Designing a nanobody against a Chryseobacterium 2'-5' RNA ligase

The target is 2'-5' RNA ligase from an unclassified Chryseobacterium: MREFTEKDLYELAEKIEEFKAKNSQAIKQPHITIGYQGDIESTNYANQIANRLTESGNNIESIILFSSGNAEDHYSISSAPDNSILVEIFSEK

The starting nanobody binder, numbered sequentially rather than by an antibody scheme: QVQLVESGGGLVQAGGSLRLSCAASGSISRINSMGWYRQAPGKQRELVAVITSSGRTFYADSVEGRSTISSDNAKNTVYLQLSSLKPEDTAVYYCNAGAYRRGGRFEILPYWGQGTQVTVSS

Computed backbone of the complex, before any changes:
């Protein structure tokens, strides 16, 4: 089971701010959308991330189950269809 | 503890329409989102549509323009209207409630319904 650490939180927060800066015209909504993959491990990891981001003052409005395969990275940051920031959390395998 | 019961599936001819219903019961007041997923034989389960407690909706590209998700909060029921049905829409459709807000915290724990079969004939 992955642990979402203080170091991980600072790295994610930094990446979110970089994404906002680079995409300021596209990101029109002040909230974060969380995507996750639904196996027990990645669901637990997503729960940690959602709560840590909320504690840091972010607004998590939508949490969406995706079904798909693995990636090399633990998560990615992109635009969601509603012009919010999508943090998509991948399964470890 | 959430129970989800799907209904409205069946056999329909291509070009037809169906409305699927998902009634939620139990500890439902904190549900952040509910959604519909489908699984055809030999394929992975895929997202079809999601609606959040604030009314935001998300749709898979595969059903873009042919589906509408909605909710009736008074009945604790989420609907999926499918139209212009194609044989490739044949699948078991599952309702999911997967994220809950308790005070200032989230709990992400998916609950699934039993599934309802949709079969689209040519």
């Amino acid at each position: 089971m992955r642990e979402f650490t203080e170091k991980d939180l600072y790295e994610l927060a930094e990446k979110i701010e970089e994404f906002k800066a680079k995409n300021s015209q596209a990101i029109k909504q002040p909230h974060i959308t969380i995507g996750y993959q639904g196996d027990i491990e990645s669901t637990n990891y997503a729960n940690q991330i959602a709560n840590r981001l909320t504690e840091s003052g972010n607004n998590i409005e939508s949490i969406i189950l995706f079904s798909s395969g693995n990636a090399e990275d633990h998560y990615s940051i992109s635009s969601a269809p509603d012009n919010s920031i999508l943090v998509e959390i991948f399964s470890e395998k | 503890q959430v129970q989800l019961v799907e209904s409205g599936g069946g056999l329909v001819q291509a070009g037809g329409s169906l409305r699927l219903s998902c009634a939620a019961s139990g500890s439902i007041s904190r549900i952040n989102s509910m959604g519909w997923y489908r699984q055809a034989p030999g394929k992975q389960r895929e997202l079809v549509a999601v609606i959040t407690s604030s009314g935001r909706t998300f749709y898979a590209d595969s059903v873009e323009g042919r589906s509408t998700i909605s909710s009736d909060n008074a009945k604790n029921t989420v609907y999926l209207q499918l139209s212009s049905l194609k044989p490739e829409d044949t699948a078991v459709y599952y309702c999911n409630a997967g994220a809950y807000r308790r005070g200032g915290r989230f709990e992400i724990l998916p609950y699934w319904g039993q599934g309802t079969q949709v079969t689209v004939s040519s």

Every structure and outcome here is a computed prediction, not a measurement.

Trial 1. What happens if the binder changes N to S at position 96 and I to N at position 108, both in its CDR3 loop? N96 has no stable contact, while I108 rests against target Y36, T43, A46, N47 and I63. Result: The pair is expected to hurt, so the starting design stays. The binder shifts, S96 grazes target I64, and N108 retains only packing with target Y36 and a backbone hydrogen bond to N47. A polar side chain probably suits this largely hydrophobic patch poorly.

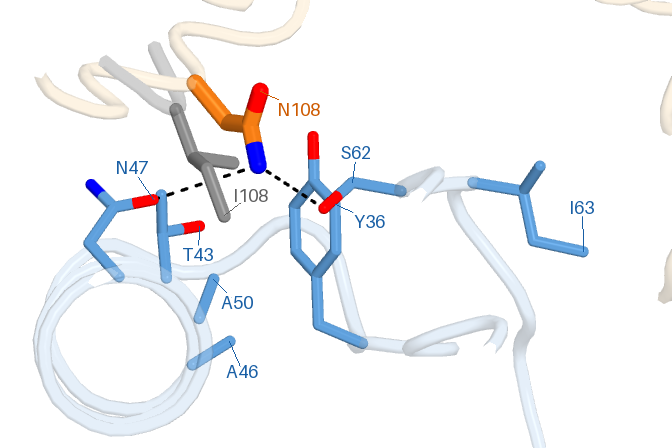
I to N at position 108, with the old side chain gray, the new one orange, and target residues including Y36 and N47 blue. In every panel, a dashed line is a polar contact in that particular model; the description keeps to bonds found in a majority of the models.

Trial 2. What about F to I at position 106 and E to D at position 107, also in CDR3? F106 touches target A50, I60 and I63 and bonds to N51 through its backbone; E107 brushes target N47. Result: This is expected to help, and both mutations are kept. The contacts stay the same, so they do not explain the gain.

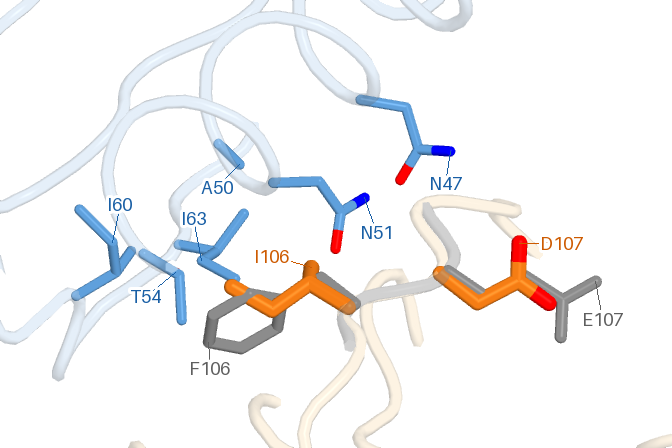
F to I at position 106 and E to D at position 107, with target N47, A50 and I60.

Trial 3. How does CDR3 respond to A to P at position 99 and I to P at position 108? A99 meets target I63, and I108 covers the patch around target Y36. Result: The prolines are expected to hurt badly and are dropped. No reliable binding arrangement emerges. Proline restricts the backbone and lacks an amide hydrogen, so it may distort the loop or break the bond to target N47.

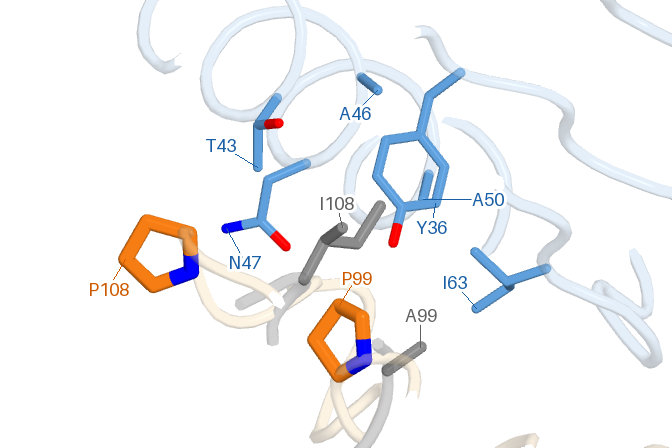
A to P at position 99 and I to P at position 108, overlaid on the earlier pose near target Y36 and I63.

Trial 4. What follows from S to E at position 33 in CDR1 and F to T at position 58 in CDR2? S33 hydrogen-bonds to the target's I63 backbone, and F58 lies against target T33, I64, P81 and D82. Result: Expected to help, the pair joins the best design so far. E33 touches target E61 and bonds to both the side chain and backbone of S62, while T58 retains target P81 and D82. The binder shifts, moving its framework Y37 bond from target L65 to I64. Glutamate's longer reach may anchor the target strand better.

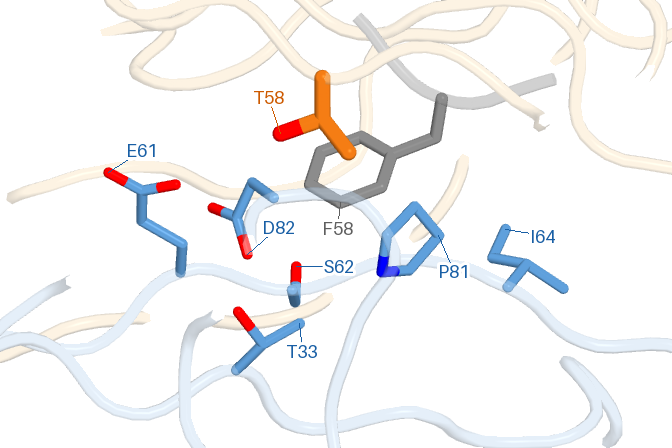
F to T at position 58, with target T33, I64, P81 and D82.

Trial 5. What if E to S at position 33 accompanies T to S at position 52 in CDR2? E33 bonds to target S62, and T52 leans on target E61. Result: The change is expected to hurt considerably and is discarded. S52 gains a hydrogen bond to target E61, but S33 only skims the strand, and binder R56 loses its salt bridge to target D82. Serine seems too short to replace glutamate here.

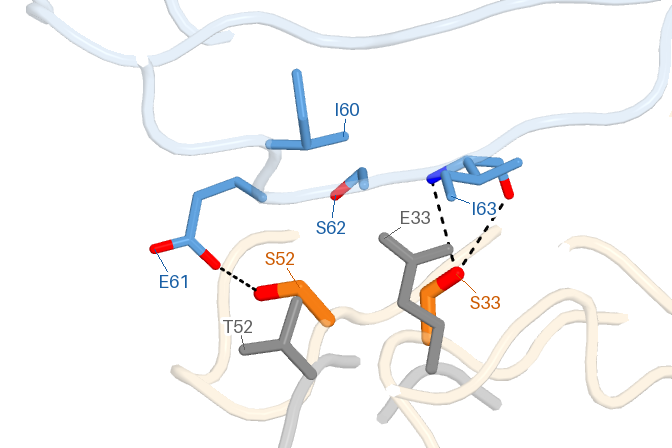
E to S at position 33 and T to S at position 52, with target E61 and S62.

Trial 6. How does E to S at position 33 fare with I to L at position 108? E33 holds target S62, while I108 contacts target Y36, A46 and N47. Result: Together they are expected to hurt a great deal, and neither stays. L108 preserves isoleucine's contacts, so the lost hydrogen bonds at position 33 are the likelier cause.

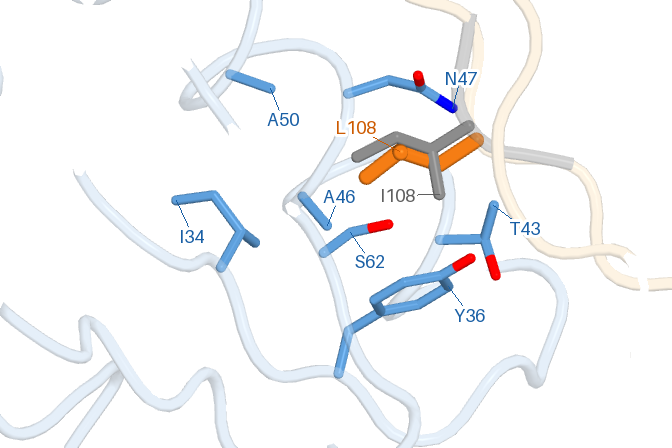
I to L at position 108, with target Y36, A46 and N47.

Trial 7. What about E to S at position 33, A to G at position 99 and I to Y at position 106? E33 bonds to target S62, A99 grazes it, and I106 now has just its backbone bond to target N51. Result: The trio is expected to hurt sharply and is set aside. Y106 reaches target A50 and I60 and bonds to S62, while G99 adds nothing. That apparently cannot offset losing E33's bonds and those from binder R56 to target H31 and D82.

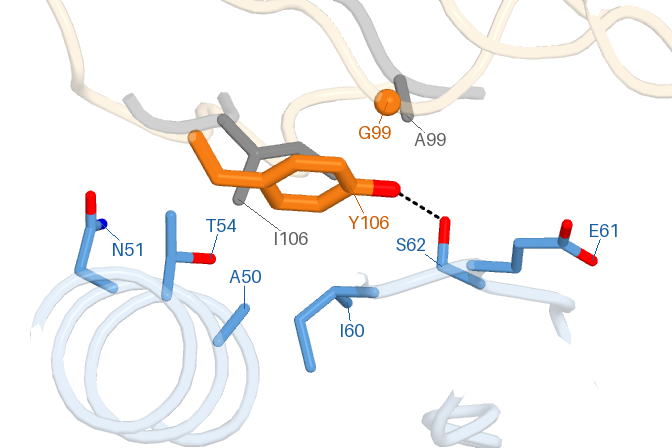
I to Y at position 106 and A to G at position 99, with target A50, I60 and S62.

Trial 8. What do T to S at position 52 and I to F at position 106 do? T52 touches target E61, and I106's backbone bonds to target N51. Result: They are expected to hurt substantially, so the best design so far stands. F106 adds contacts with target A50, T54, I60 and E61, but S52 hardly reaches E61. Hydrogen bonds lost from binder Q44 to target F66 and from binder R56 to target H31 may outweigh the added packing.

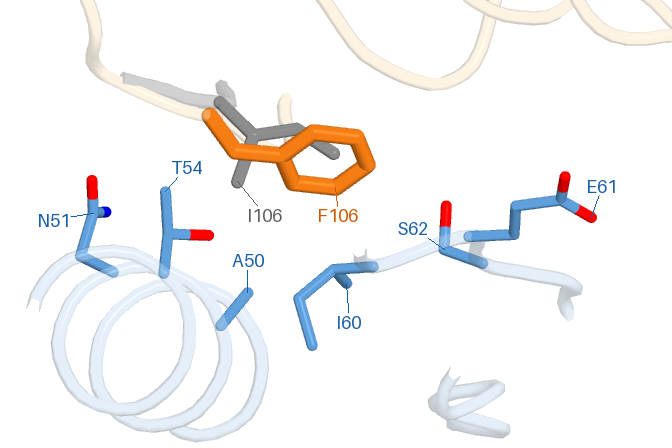
I to F at position 106, with target A50, T54, I60 and E61.

Trial 9. How about T to L at position 58 with I to H at position 106? T58 sits against target P81 and D82, and I106 bonds to target N51. Result: This pair is rejected, as it is expected to hurt badly. L58 keeps only target P81, and H106 adds target A50 and I60. The unchanged binder E33 loses both bonds to target S62, a plausible indirect cost.

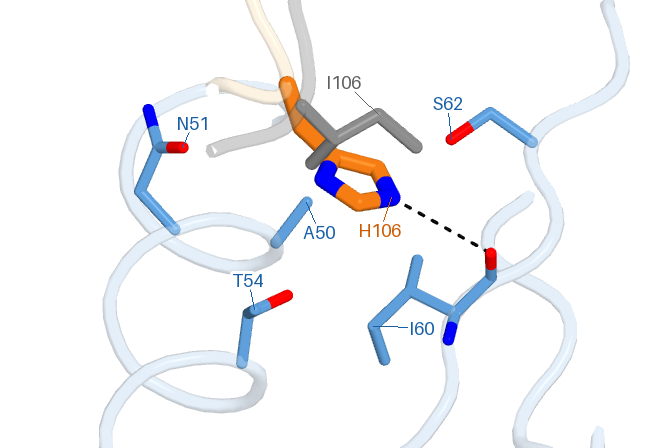
I to H at position 106, with target A50, N51 and I60.

Trial 10. What comes of T to R at position 52, Y to W at position 59 and I to M at position 108? T52 touches target E61, Y59 in CDR2 brushes target P81, and I108 meets target Y36, A46 and N47. Result: The combination is expected to help and becomes the best design so far. R52 forms a salt bridge with target E61 and bonds to the S62 backbone. M108 additionally reaches target I34 and S62, while W59 stays peripheral. Binder G98 and R105 gain bonds to target Y36 and N51, respectively. Charge pairing and methionine's flexible reach may both contribute.

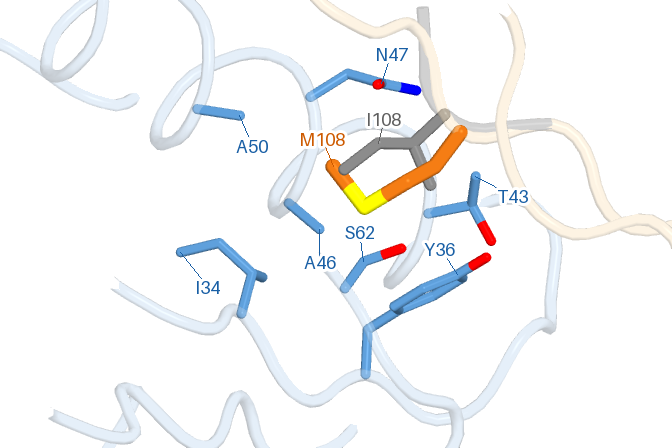
I to M at position 108, with target I34, Y36, N47 and S62.

Trial 11. What happens with V to T at position 50, T to F at position 58 and R to L at position 105? V50 in CDR2 skims target S62 and I63, T58 touches target I63 and P81, and R105 in CDR3 contacts target N51 and T54. Result: These are expected to hurt severely, and none is kept. F58 adds target T33, A80 and D82, but T50 makes no lasting contact and L105 retains only target T54. Losing the bond to target N51, along with binder E33's bond to the target S62 backbone, may explain it.

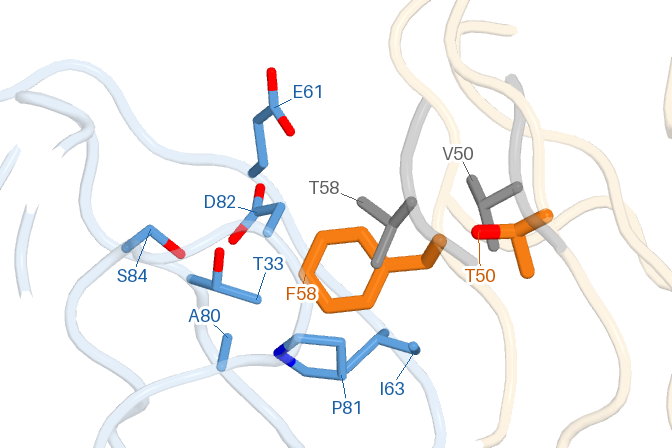
T to F at position 58 and V to T at position 50, with target T33, I63 and P81.

Trial 12. What is the effect of R to N at position 105 and M to E at position 108? R105 bonds to target N51, and M108 nestles against target I34, Y36 and A46. Result: The mutations are expected to hurt greatly and are dropped. The binder cannot be placed with confidence, perhaps because burying a charge in that hydrophobic patch is costly.

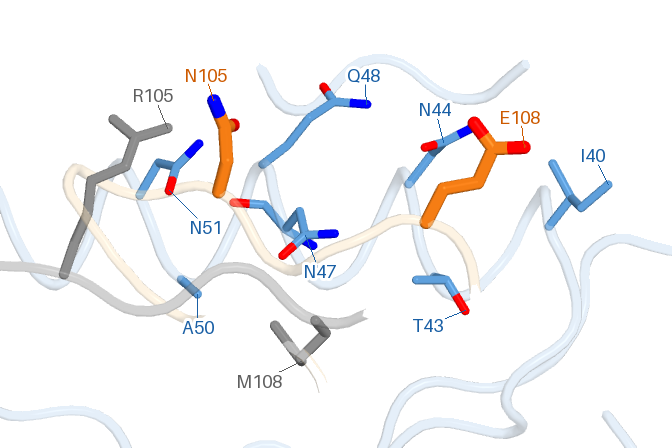
M to E at position 108 and R to N at position 105, overlaid on the earlier pose near target N47 and N51.

Trial 13. What about T to S at position 58 and R to W at position 105? T58 contacts target I63 and P81, while R105 lies along target N51 and T54. Result: Neither carries forward, since the pair is expected to hurt heavily. With no dependable model of the complex, the cause is unclear, though rigid tryptophan may fit the target helix less well than flexible arginine.

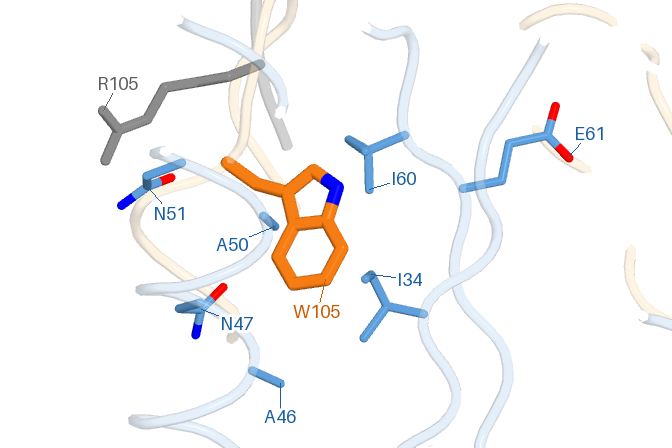
R to W at position 105, overlaid on the earlier pose near target A50 and N51.

Trial 14. How do R to K at position 52 and G to L at position 98 fare? R52 engages target E61 and S62, and G98 in CDR3 bonds through its backbone to target Y36. Result: They are expected to hurt badly and are discarded. The binding geometry becomes uncertain. Lysine keeps the charge but offers fewer hydrogen bonds, and leucine may crowd the space around glycine.

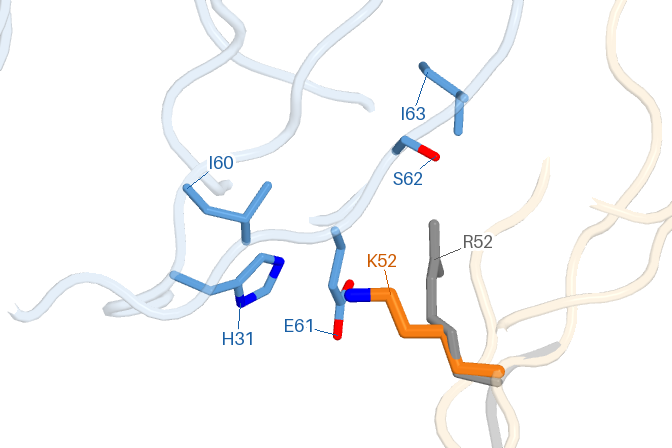
R to K at position 52, overlaid on the earlier pose near target E61 and S62.

Trial 15. What if CDR3 takes I to L at position 106, M to V at position 108 and L to M at position 109? I106 now touches target I60 and E61, M108 covers the target's Y36 patch, and L109 grazes its edge. Result: Although conservative, the set is expected to hurt greatly and is left behind. No convincing pose appears, suggesting that shape matters as well as hydrophobicity.

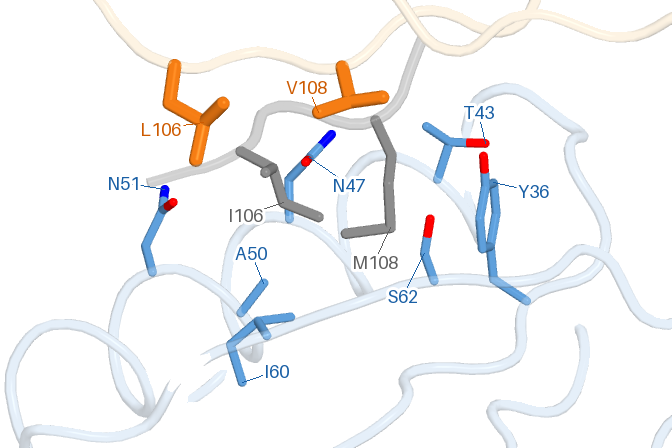
M to V at position 108 and I to L at position 106, overlaid on the earlier pose near target Y36 and I60.

Trial 16. What follows from A to V at position 99 and P to K at position 110 in CDR3? A99 brushes target S62, and P110 rests on target Y36 and G38. Result: This is expected to hurt, leaving the best design so far unchanged. V99 has no stable partner, while K110 touches target Y36 and I64. Binder K110 and Y100 now bond to target S62 in place of binder E33, apparently a poor trade.

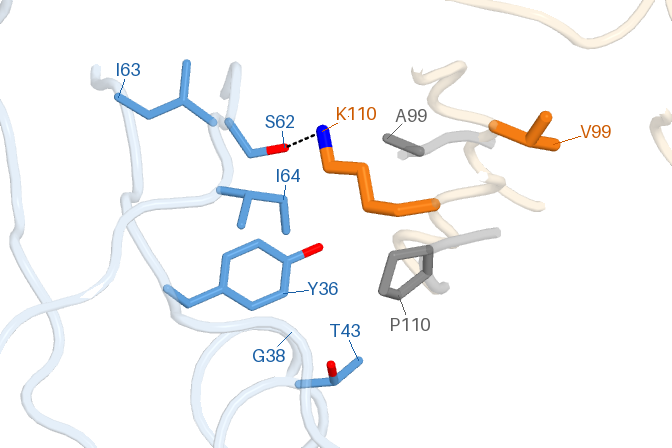
P to K at position 110 and A to V at position 99, with target Y36, S62 and I64.

Trial 17. How about L to V at position 109 and P to L at position 110? L109 skims target Y36, and P110 contacts target Y36 and G38. Result: Expected to hurt considerably, the pair is dropped. L110 adds target I64, but V109 makes no lasting contact. Binder G98 loses its bond to target Y36, and binder L47 and T58 leave target I63. Proline's rigidity may have been supporting the loop.

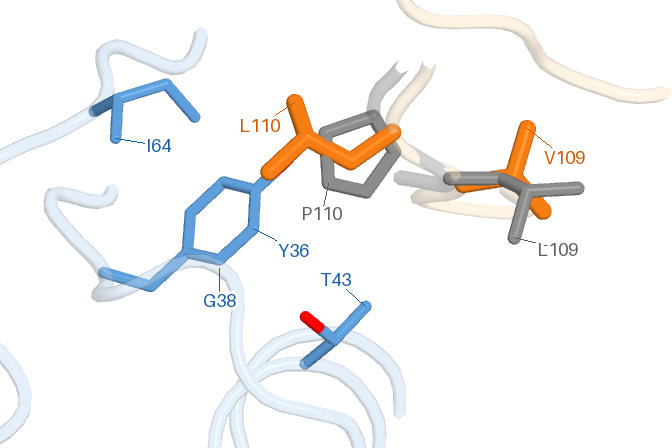
P to L at position 110 and L to V at position 109, with target Y36, G38 and I64.

Trial 18. What do R to T at position 52 and I to Y at position 106 do? R52 pairs with target E61, and I106 touches target I60 and E61. Result: They are expected to hurt severely and are not adopted. No trustworthy complex is predicted; the missing salt bridge and tyrosine's bulk are both possible causes.

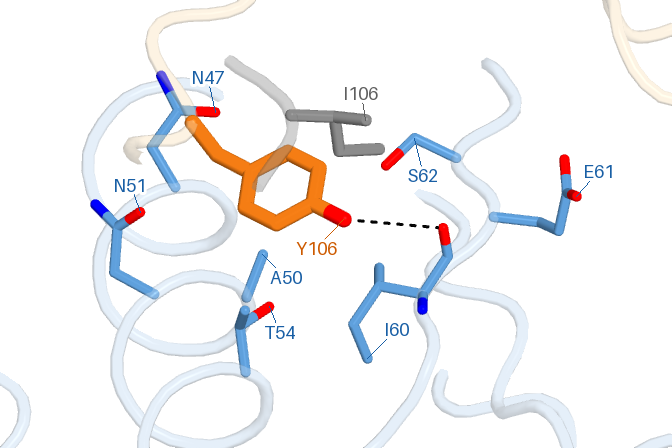
I to Y at position 106, overlaid on the earlier pose near target I60 and E61.

The best design overall carries the mutations from trials 2, 4 and 10, and is predicted to be far better than the start: QVQLVESGGGLVQAGGSLRLSCAASGSISRINEMGWYRQAPGKQRELVAVIRSSGRTTWADSVEGRSTISSDNAKNTVYLQLSSLKPEDTAVYYCNAGAYRRGGRIDMLPYWGQGTQVTVSS

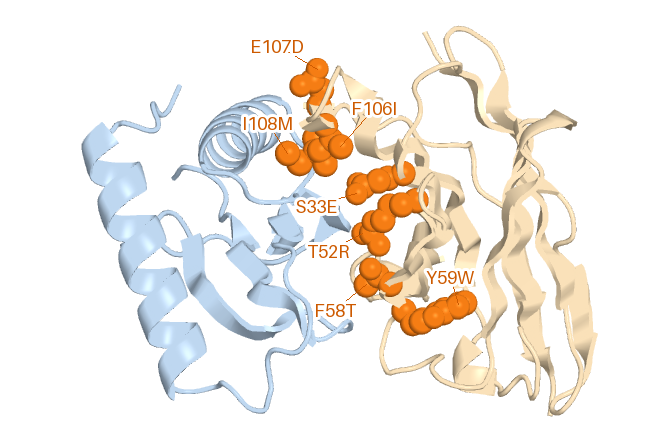
The final complex, with the target pale blue, the binder pale orange and side chains that differ from the start as orange spheres.

The predictions favor long polar side chains facing the target strand at E61 and S62. Binder E33 hydrogen-bonds to target S62, binder R52 pairs with target E61, and binder R56 bridges target E61 and D82. Farther along, the binder's framework Y37, L47 and W112 cover target I63, I64 and F66, while a modest T at position 58 suffices against target P81.

In CDR3, they favor flexible, hydrophobic M108 against target I34, Y36 and A46, aliphatic I106 beside target I60, and R105 bonding to target N51. Binder G98 and P110 complete the contacts around target Y36.

They disfavor disturbing binder E33's bonds, putting a polar residue or proline at position 108, replacing binder R105, or adding rings at positions 58 and 106 merely to gain contacts. Because mutations always come in groups here, each single-position preference remains an inference.